# Designing a minibinder for a deazaflavin-dependent nitroreductase family protein

The target is a deazaflavin-dependent nitroreductase family protein from Actinomycetota.

Target sequence: MGRRLIGLLRPFFQWLAGTDAFARFGPKIVPRMDRAVHRLSRGRTVMSDRMIPTLVLTTVGAKSGELREAPLACLPEDGGGFLVVGSNFGRAHHPGWSGNLLRTPEATVSFRGREIPVTGHLLSGRERAEAWPRLLRVWPVYDRYSEKSGRELRVFRLSPRPRP

Starting binder: QGLEDYSEEEQDFIAAIAAAIIIAQKNGLTEEDLSSPESQFELFEKGKKLEEHGITKEEALEFFMDLADN

All structures and binding outcomes here are computed predictions, with no experiment behind them.

## Helix 3 and the loops

Is predicted binding preserved, improved, or reduced following F41W/F44V/F64L in the binder? Reduced, so the starting design remains the parent sequence, the best so far and the basis for the next variant. In it, F41 lies against target W15, F44 against target F12, W15 and L16, and F64 against target R32 and M33. The variant cannot be placed reliably. Shrinking two phenylalanines may leave hydrophobic surface uncovered, but the three changes cannot be separated.

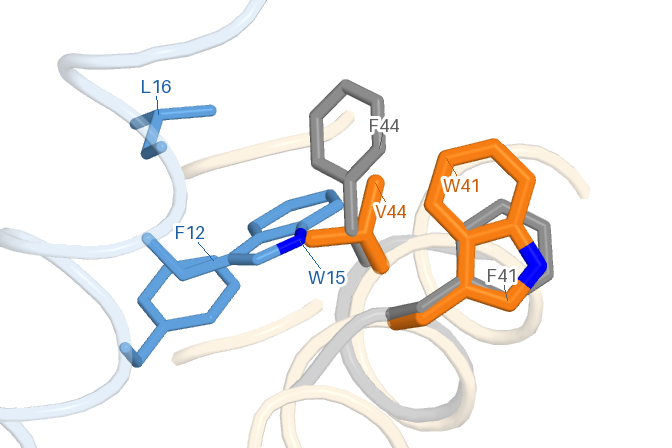
F44V and F41W overlaid on the earlier pose near target F12, W15 and L16, with old side chains gray, new ones orange and target residues blue. Here and below, any dashes link polar atoms that lie close in one sampled model; the discussion ignores those that don't recur across predictions.

Is it correct to say that the Y6E variant outperforms the parent sequence? No, it is predicted to underperform. From the N-terminal loop, Y6 rests on target K28, I29 and R32, hydrogen bonding to R32 and the K28 backbone. Glutamate could complement those positive charges, yet no dependable pose emerges, suggesting that the ring matters more.

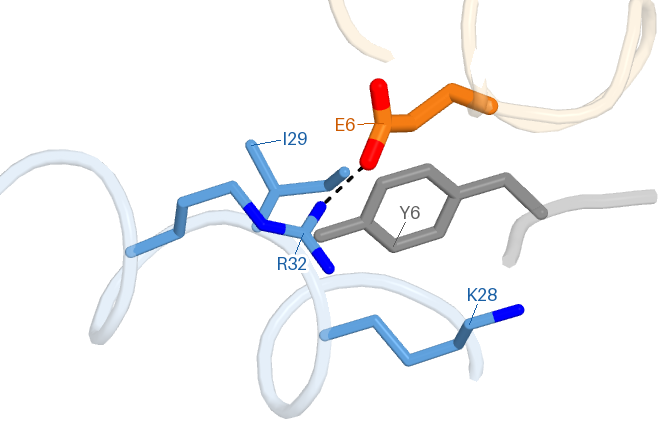
Y6E beside target K28, I29 and R32.

Does Q40S improve binding, or is it a liability? It improves predicted binding and is carried forward. Glutamine on helix 3 touches target P11, F12 and W15, while serine keeps only the two aromatics, and binder I17 loses target M33. A small side chain may sit more easily beside the rings, though lost contacts alone do not explain a gain.

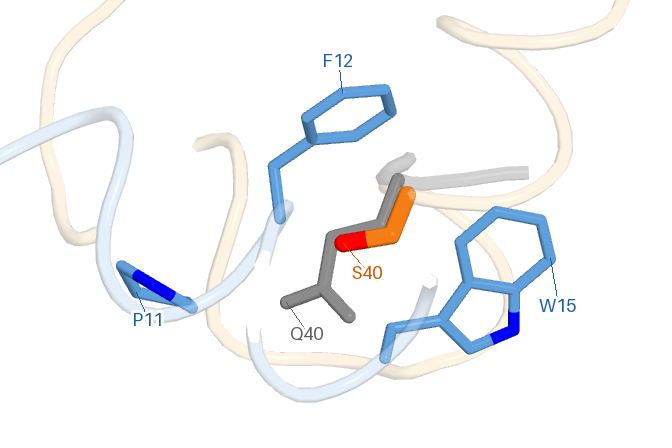
Q40S with target P11, F12 and W15.

How would you describe the impact of T30K on binding? Negligible, the prediction suggests, and T30 stays. Threonine and lysine both merely graze target L8 from a loop, so the position probably contributes little. Binder Y6 stops packing against target R32, at no evident cost.

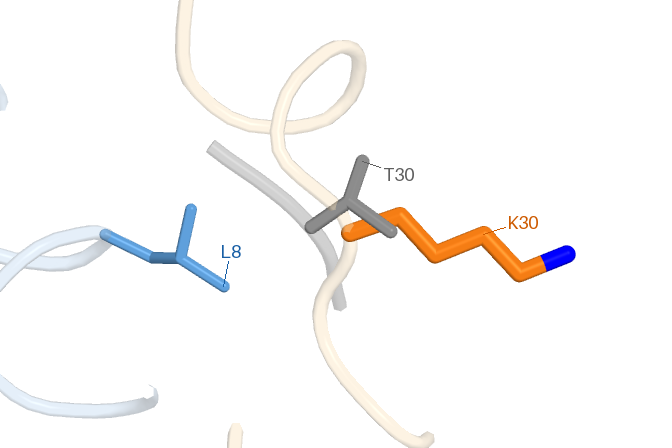
T30K near target L8, with the old binder overlaid on the new pose.

Is binding preserved, improved, or reduced following Y6F/F41K/D69Y? Improved, as modelled, and this becomes the parent sequence. F6 gives up target K28 and the hydrogen bond to R32, but still lies against I29 and R32 and adds M33. K41 keeps the contact with target W15. On helix 4, position 69 trades a salt bridge with target R32 for packing against V37 and L40 and a backbone hydrogen bond to R50.

Elsewhere, binder A68 reaches target M47, D5 gains a backbone hydrogen bond to target R32, and E10 loses its salt bridge to target K28. Covering more hydrophobic surface plausibly helps, although no single change can take the credit.

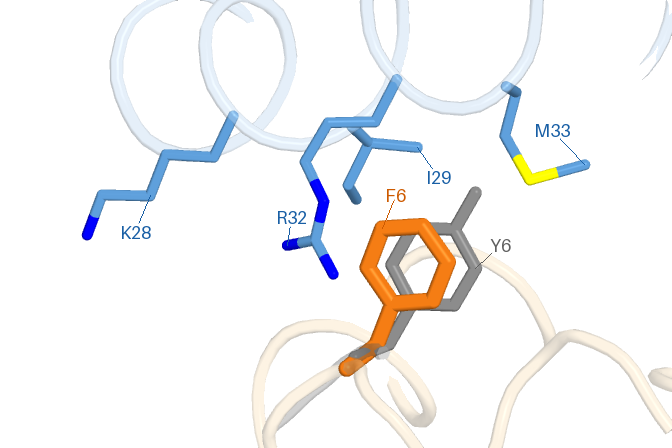
Y6F among target K28, I29, R32 and M33, with the old binder overlaid on the new pose.

## Around target P11 and W15

Is it correct to say that I14M/E31W/K41M outperforms the parent sequence? No, it is predicted to underperform by a wide margin. In the parent sequence, I14 meets target I29, K41 meets target W15, and E31 touches target P11 while sharing a backbone hydrogen bond with L8. A bulky tryptophan might disturb that close approach, but without a trustworthy pose the cause stays open.

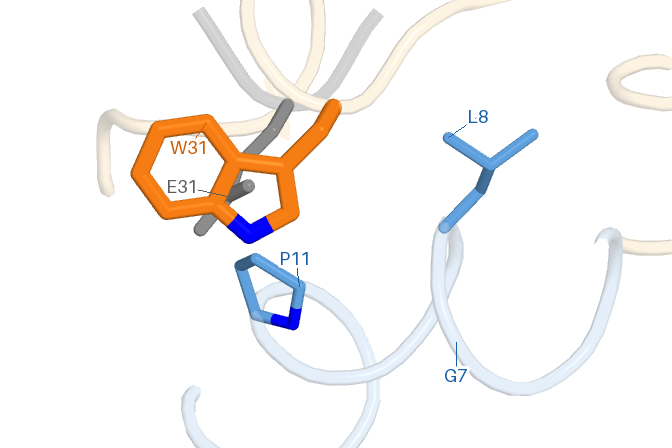
E31W next to target G7, L8 and P11.

Does K41A improve binding, or is it a liability? It improves computed binding and is kept. Alanine still touches target W15, so that contact needs no long side chain. The backbone hydrogen bonding to target R50 moves from binder Y69 and N70 to A68. These small shifts do not clearly explain the gain.

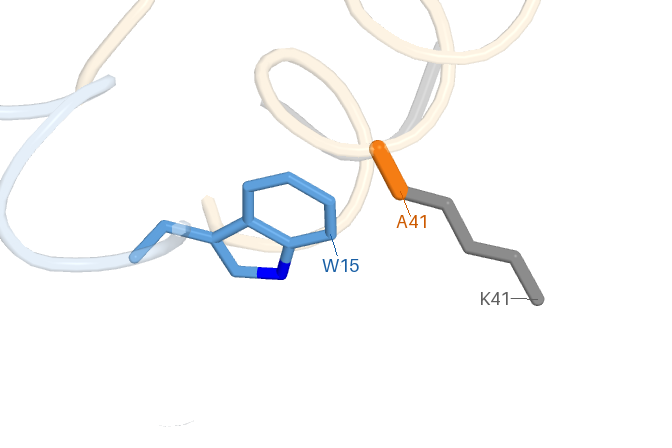
K41A against target W15.

## Along helices 1, 3 and 4

How would you describe the impact of E9H/Q25K/A41K/D66F? Most likely positive, by the prediction, and all four changes enter the parent sequence. H9 loses glutamate's salt bridge to target R24 but stays against F25. K25 and K41 retain the contacts with target L5 and W15 respectively, and position 66 has no lasting contact before or after. The contacts leave the improvement unexplained, and lysine's return in this group does not show that it beats alanine.

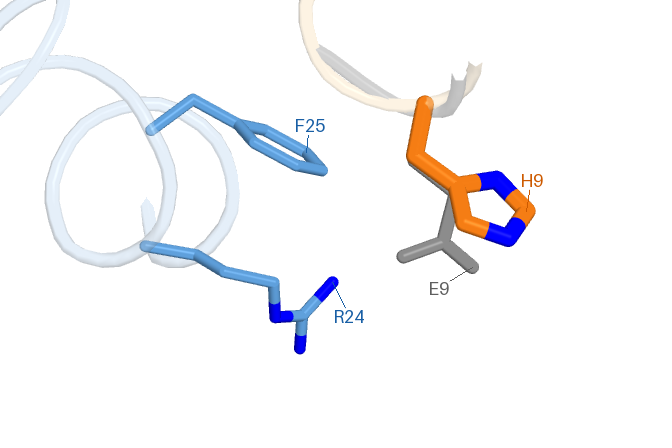
E9H beside target R24 and F25.

Is binding preserved, improved, or reduced following Y69N? Predicted binding is reduced, so Y69 stays. Tyrosine lies against target V37 and L40, whereas asparagine only brushes L40 and R50. A short polar side chain apparently cannot cover this hydrophobic patch, and a new contact between binder I17 and target F13 does not compensate.

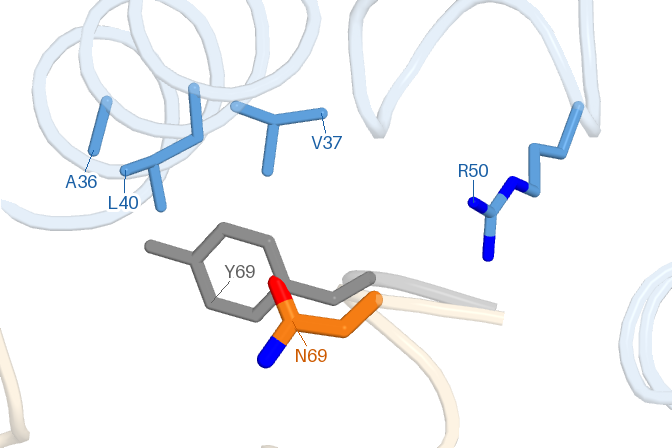
Y69N with target A36, V37, L40 and R50.

Is it correct to say that K41F outperforms the parent sequence? No, predicted performance is on par, and K41 remains. Both side chains rest against target W15. Lysine's hydrocarbon stem may supply as much useful contact here as a ring does.

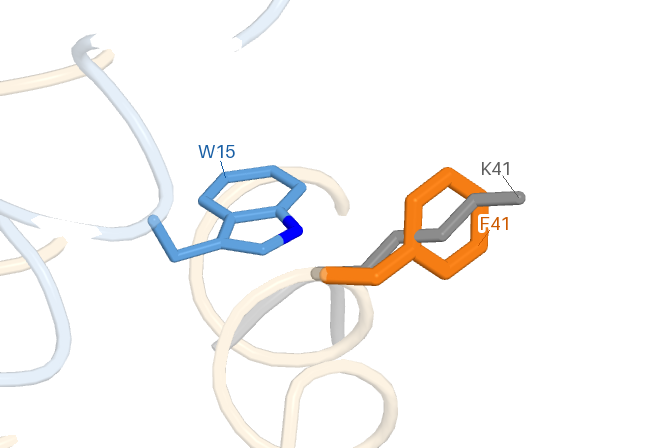
K41F alongside target W15.

Does A18G/S40K/K41E/Y69E improve binding, or is it a liability? It is a severe predicted liability, with no credible pose. Y69E removes the ring from target V37 and L40, S40K puts a long charged residue beside target F12 and W15, and K41E reverses the charge next to W15. A18 has no stable target contact, but glycine could loosen helix 1. Any of these may contribute, and none is kept.

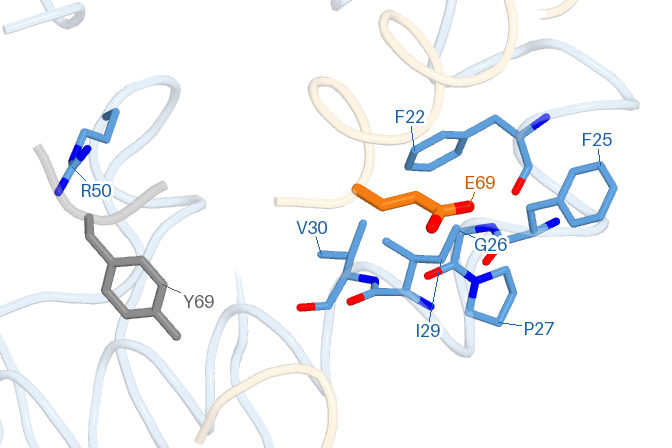
Y69E overlaid on the earlier pose, with target residues including F22, F25, I29 and R50.

How would you describe the impact of P37I? Strongly negative, according to the prediction. P37 makes only glancing contact with target W15, and the variant has no reliable placement. So slight a contact hardly explains the loss; proline may instead help shape the start of helix 3.

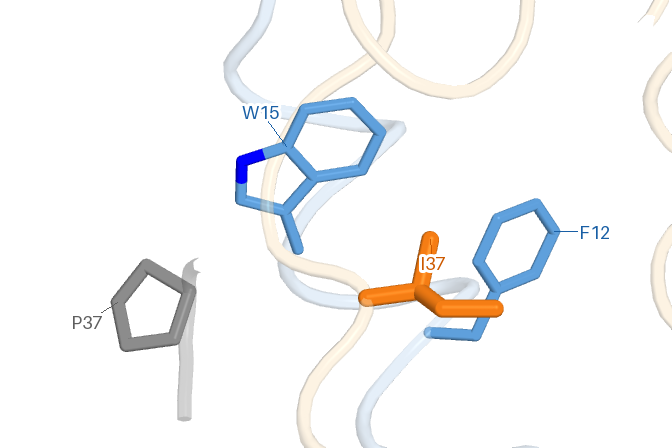
P37I overlaid on the earlier pose near target F12 and W15.

Is binding preserved, improved, or reduced following Q11K/K26P/F66D? Greatly reduced, as computed, and the binder finds no convincing pose. None of these positions holds a steady contact with the target in the parent sequence, so the damage is probably indirect. Proline could disrupt backbone hydrogen bonding in helix 1, though it is not tested alone.

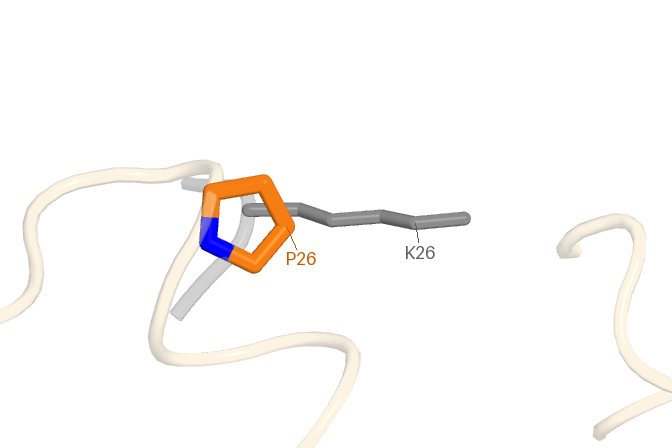
K26P overlaid on the earlier pose, with no target residue near enough to draw.

Is it correct to say that A20Q outperforms the parent sequence? No, it is expected to bind far less well. Binder A20 presses its methyl group against target F12. No dependable structure is available for the variant, but a longer, polar glutamine probably lacks room against that ring.

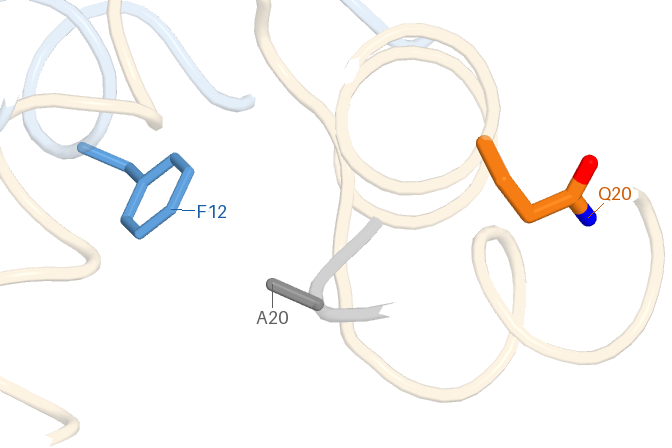
A20Q overlaid on the earlier pose beside target F12.

Does H9E/K25E/Y69N improve binding, or is it a liability? It is a large liability in the prediction. E9 restores the salt bridge to target R24 and keeps F25, E25 still touches target L5, and N69 only skims target V37, L40 and R50. Y69N alone costs less, so the two glutamates together appear to add harm despite the salt bridge, for reasons the contacts do not reveal.

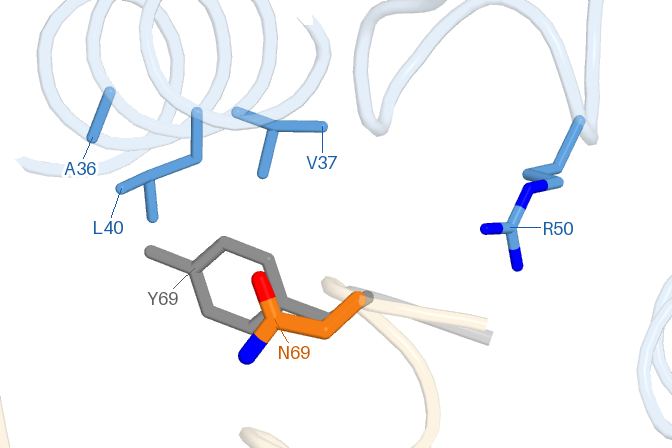
Y69N near target A36, V37, L40 and R50.

How would you describe the impact of F64Y? Most likely negative, as modelled, so F64 stays. Either ring lies against target M33 and M47, but tyrosine's hydroxyl may be poorly accommodated by these nonpolar neighbours. Binder M65 also loses target M33, while binder I17 and F66 gain target F13 and M1 respectively.

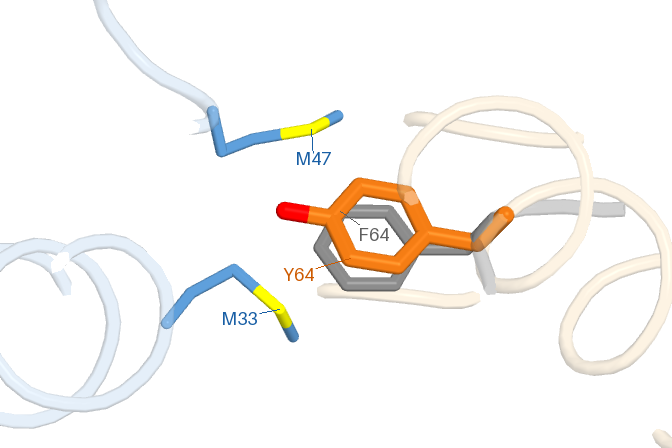
F64Y with target M33 and M47.

## The N-terminus and the middle of helix 1

Is binding preserved, improved, or reduced following Q1E? Predicted binding is preserved, and the parent sequence is unchanged. Neither residue holds on to the target from the tip of the chain, which probably explains why the added charge makes little difference.

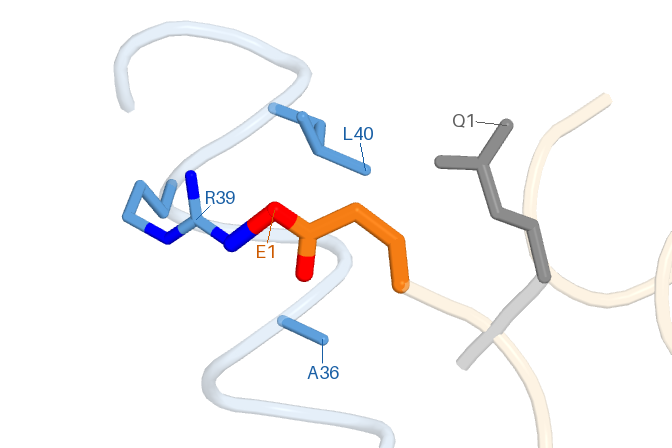
Q1E with target A36, R39 and L40, the old binder overlaid on the new pose.

Is it correct to say that F13Y/I17F/K41Y outperforms the parent sequence? No, its predicted binding is far poorer. Binder F13 touches target L16, A21, F22, F25 and I29, and tyrosine loses L16 and I29. F17 adds target F12 and F13 to isoleucine's contact with L16, and Y41 keeps target W15. Two enlarged side chains one helical turn apart may crowd each other, although the changes are not tested separately.

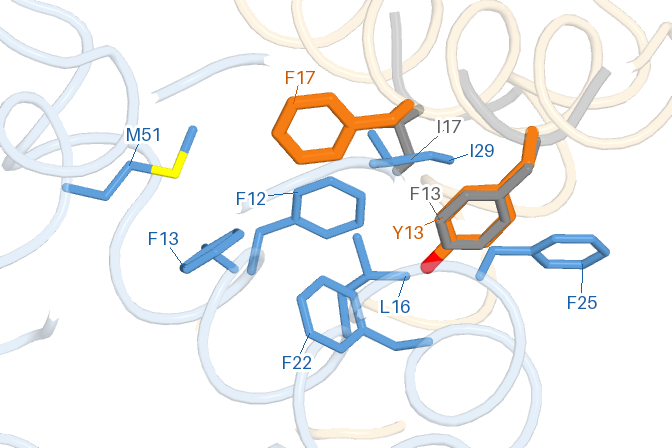
F13Y and I17F among target residues including F12, F13, L16, F22, F25 and I29.

## The whole interface

The best design carries Y6F/E9H/Q25K/Q40S/F41K/D66F/D69Y. It has a confidently modelled interface and is predicted to bind far better than the start.

Final binder: QGLEDFSEHEQDFIAAIAAAIIIAKKNGLTEEDLSSPESSKELFEKGKKLEEHGITKEEALEFFMFLAYN

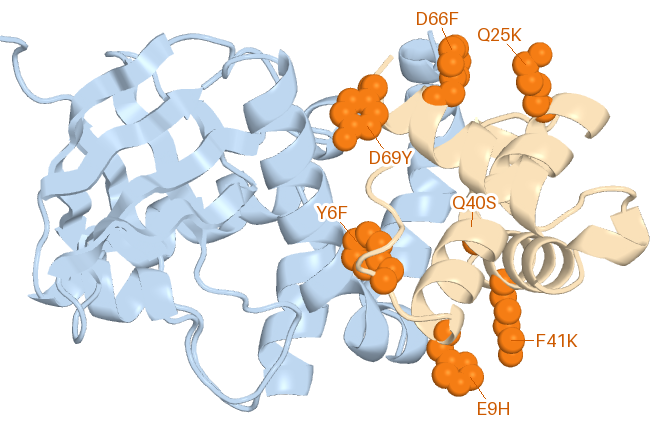
The final complex, with the target pale blue, the binder pale orange and side chains that differ from the start as orange spheres.

The predictions favor closely fitted hydrophobic side chains along the target's helices. Binder F13 sits among target L16, A21, F22, F25 and I29, while F44 covers target F12, W15 and L16; both are changed only in groups, which fare worse. Single changes more directly support a ring at binder position 6 near target I29 and R32, phenylalanine over tyrosine at 64 against target M33 and M47, and tyrosine at 69 over target V37 and L40.

Beside target F12, the predictions favor small residues, namely binder A20 and S40. Position 41 is more tolerant: alanine beats lysine in one background, and phenylalanine matches lysine in another. The changes tried at positions 1 and 30 matter little. The predictions argue against replacing P37, putting glutamine at 20, or trading interface rings for short polar or acidic residues and, less certainly, against putting glycine or proline in helix 1.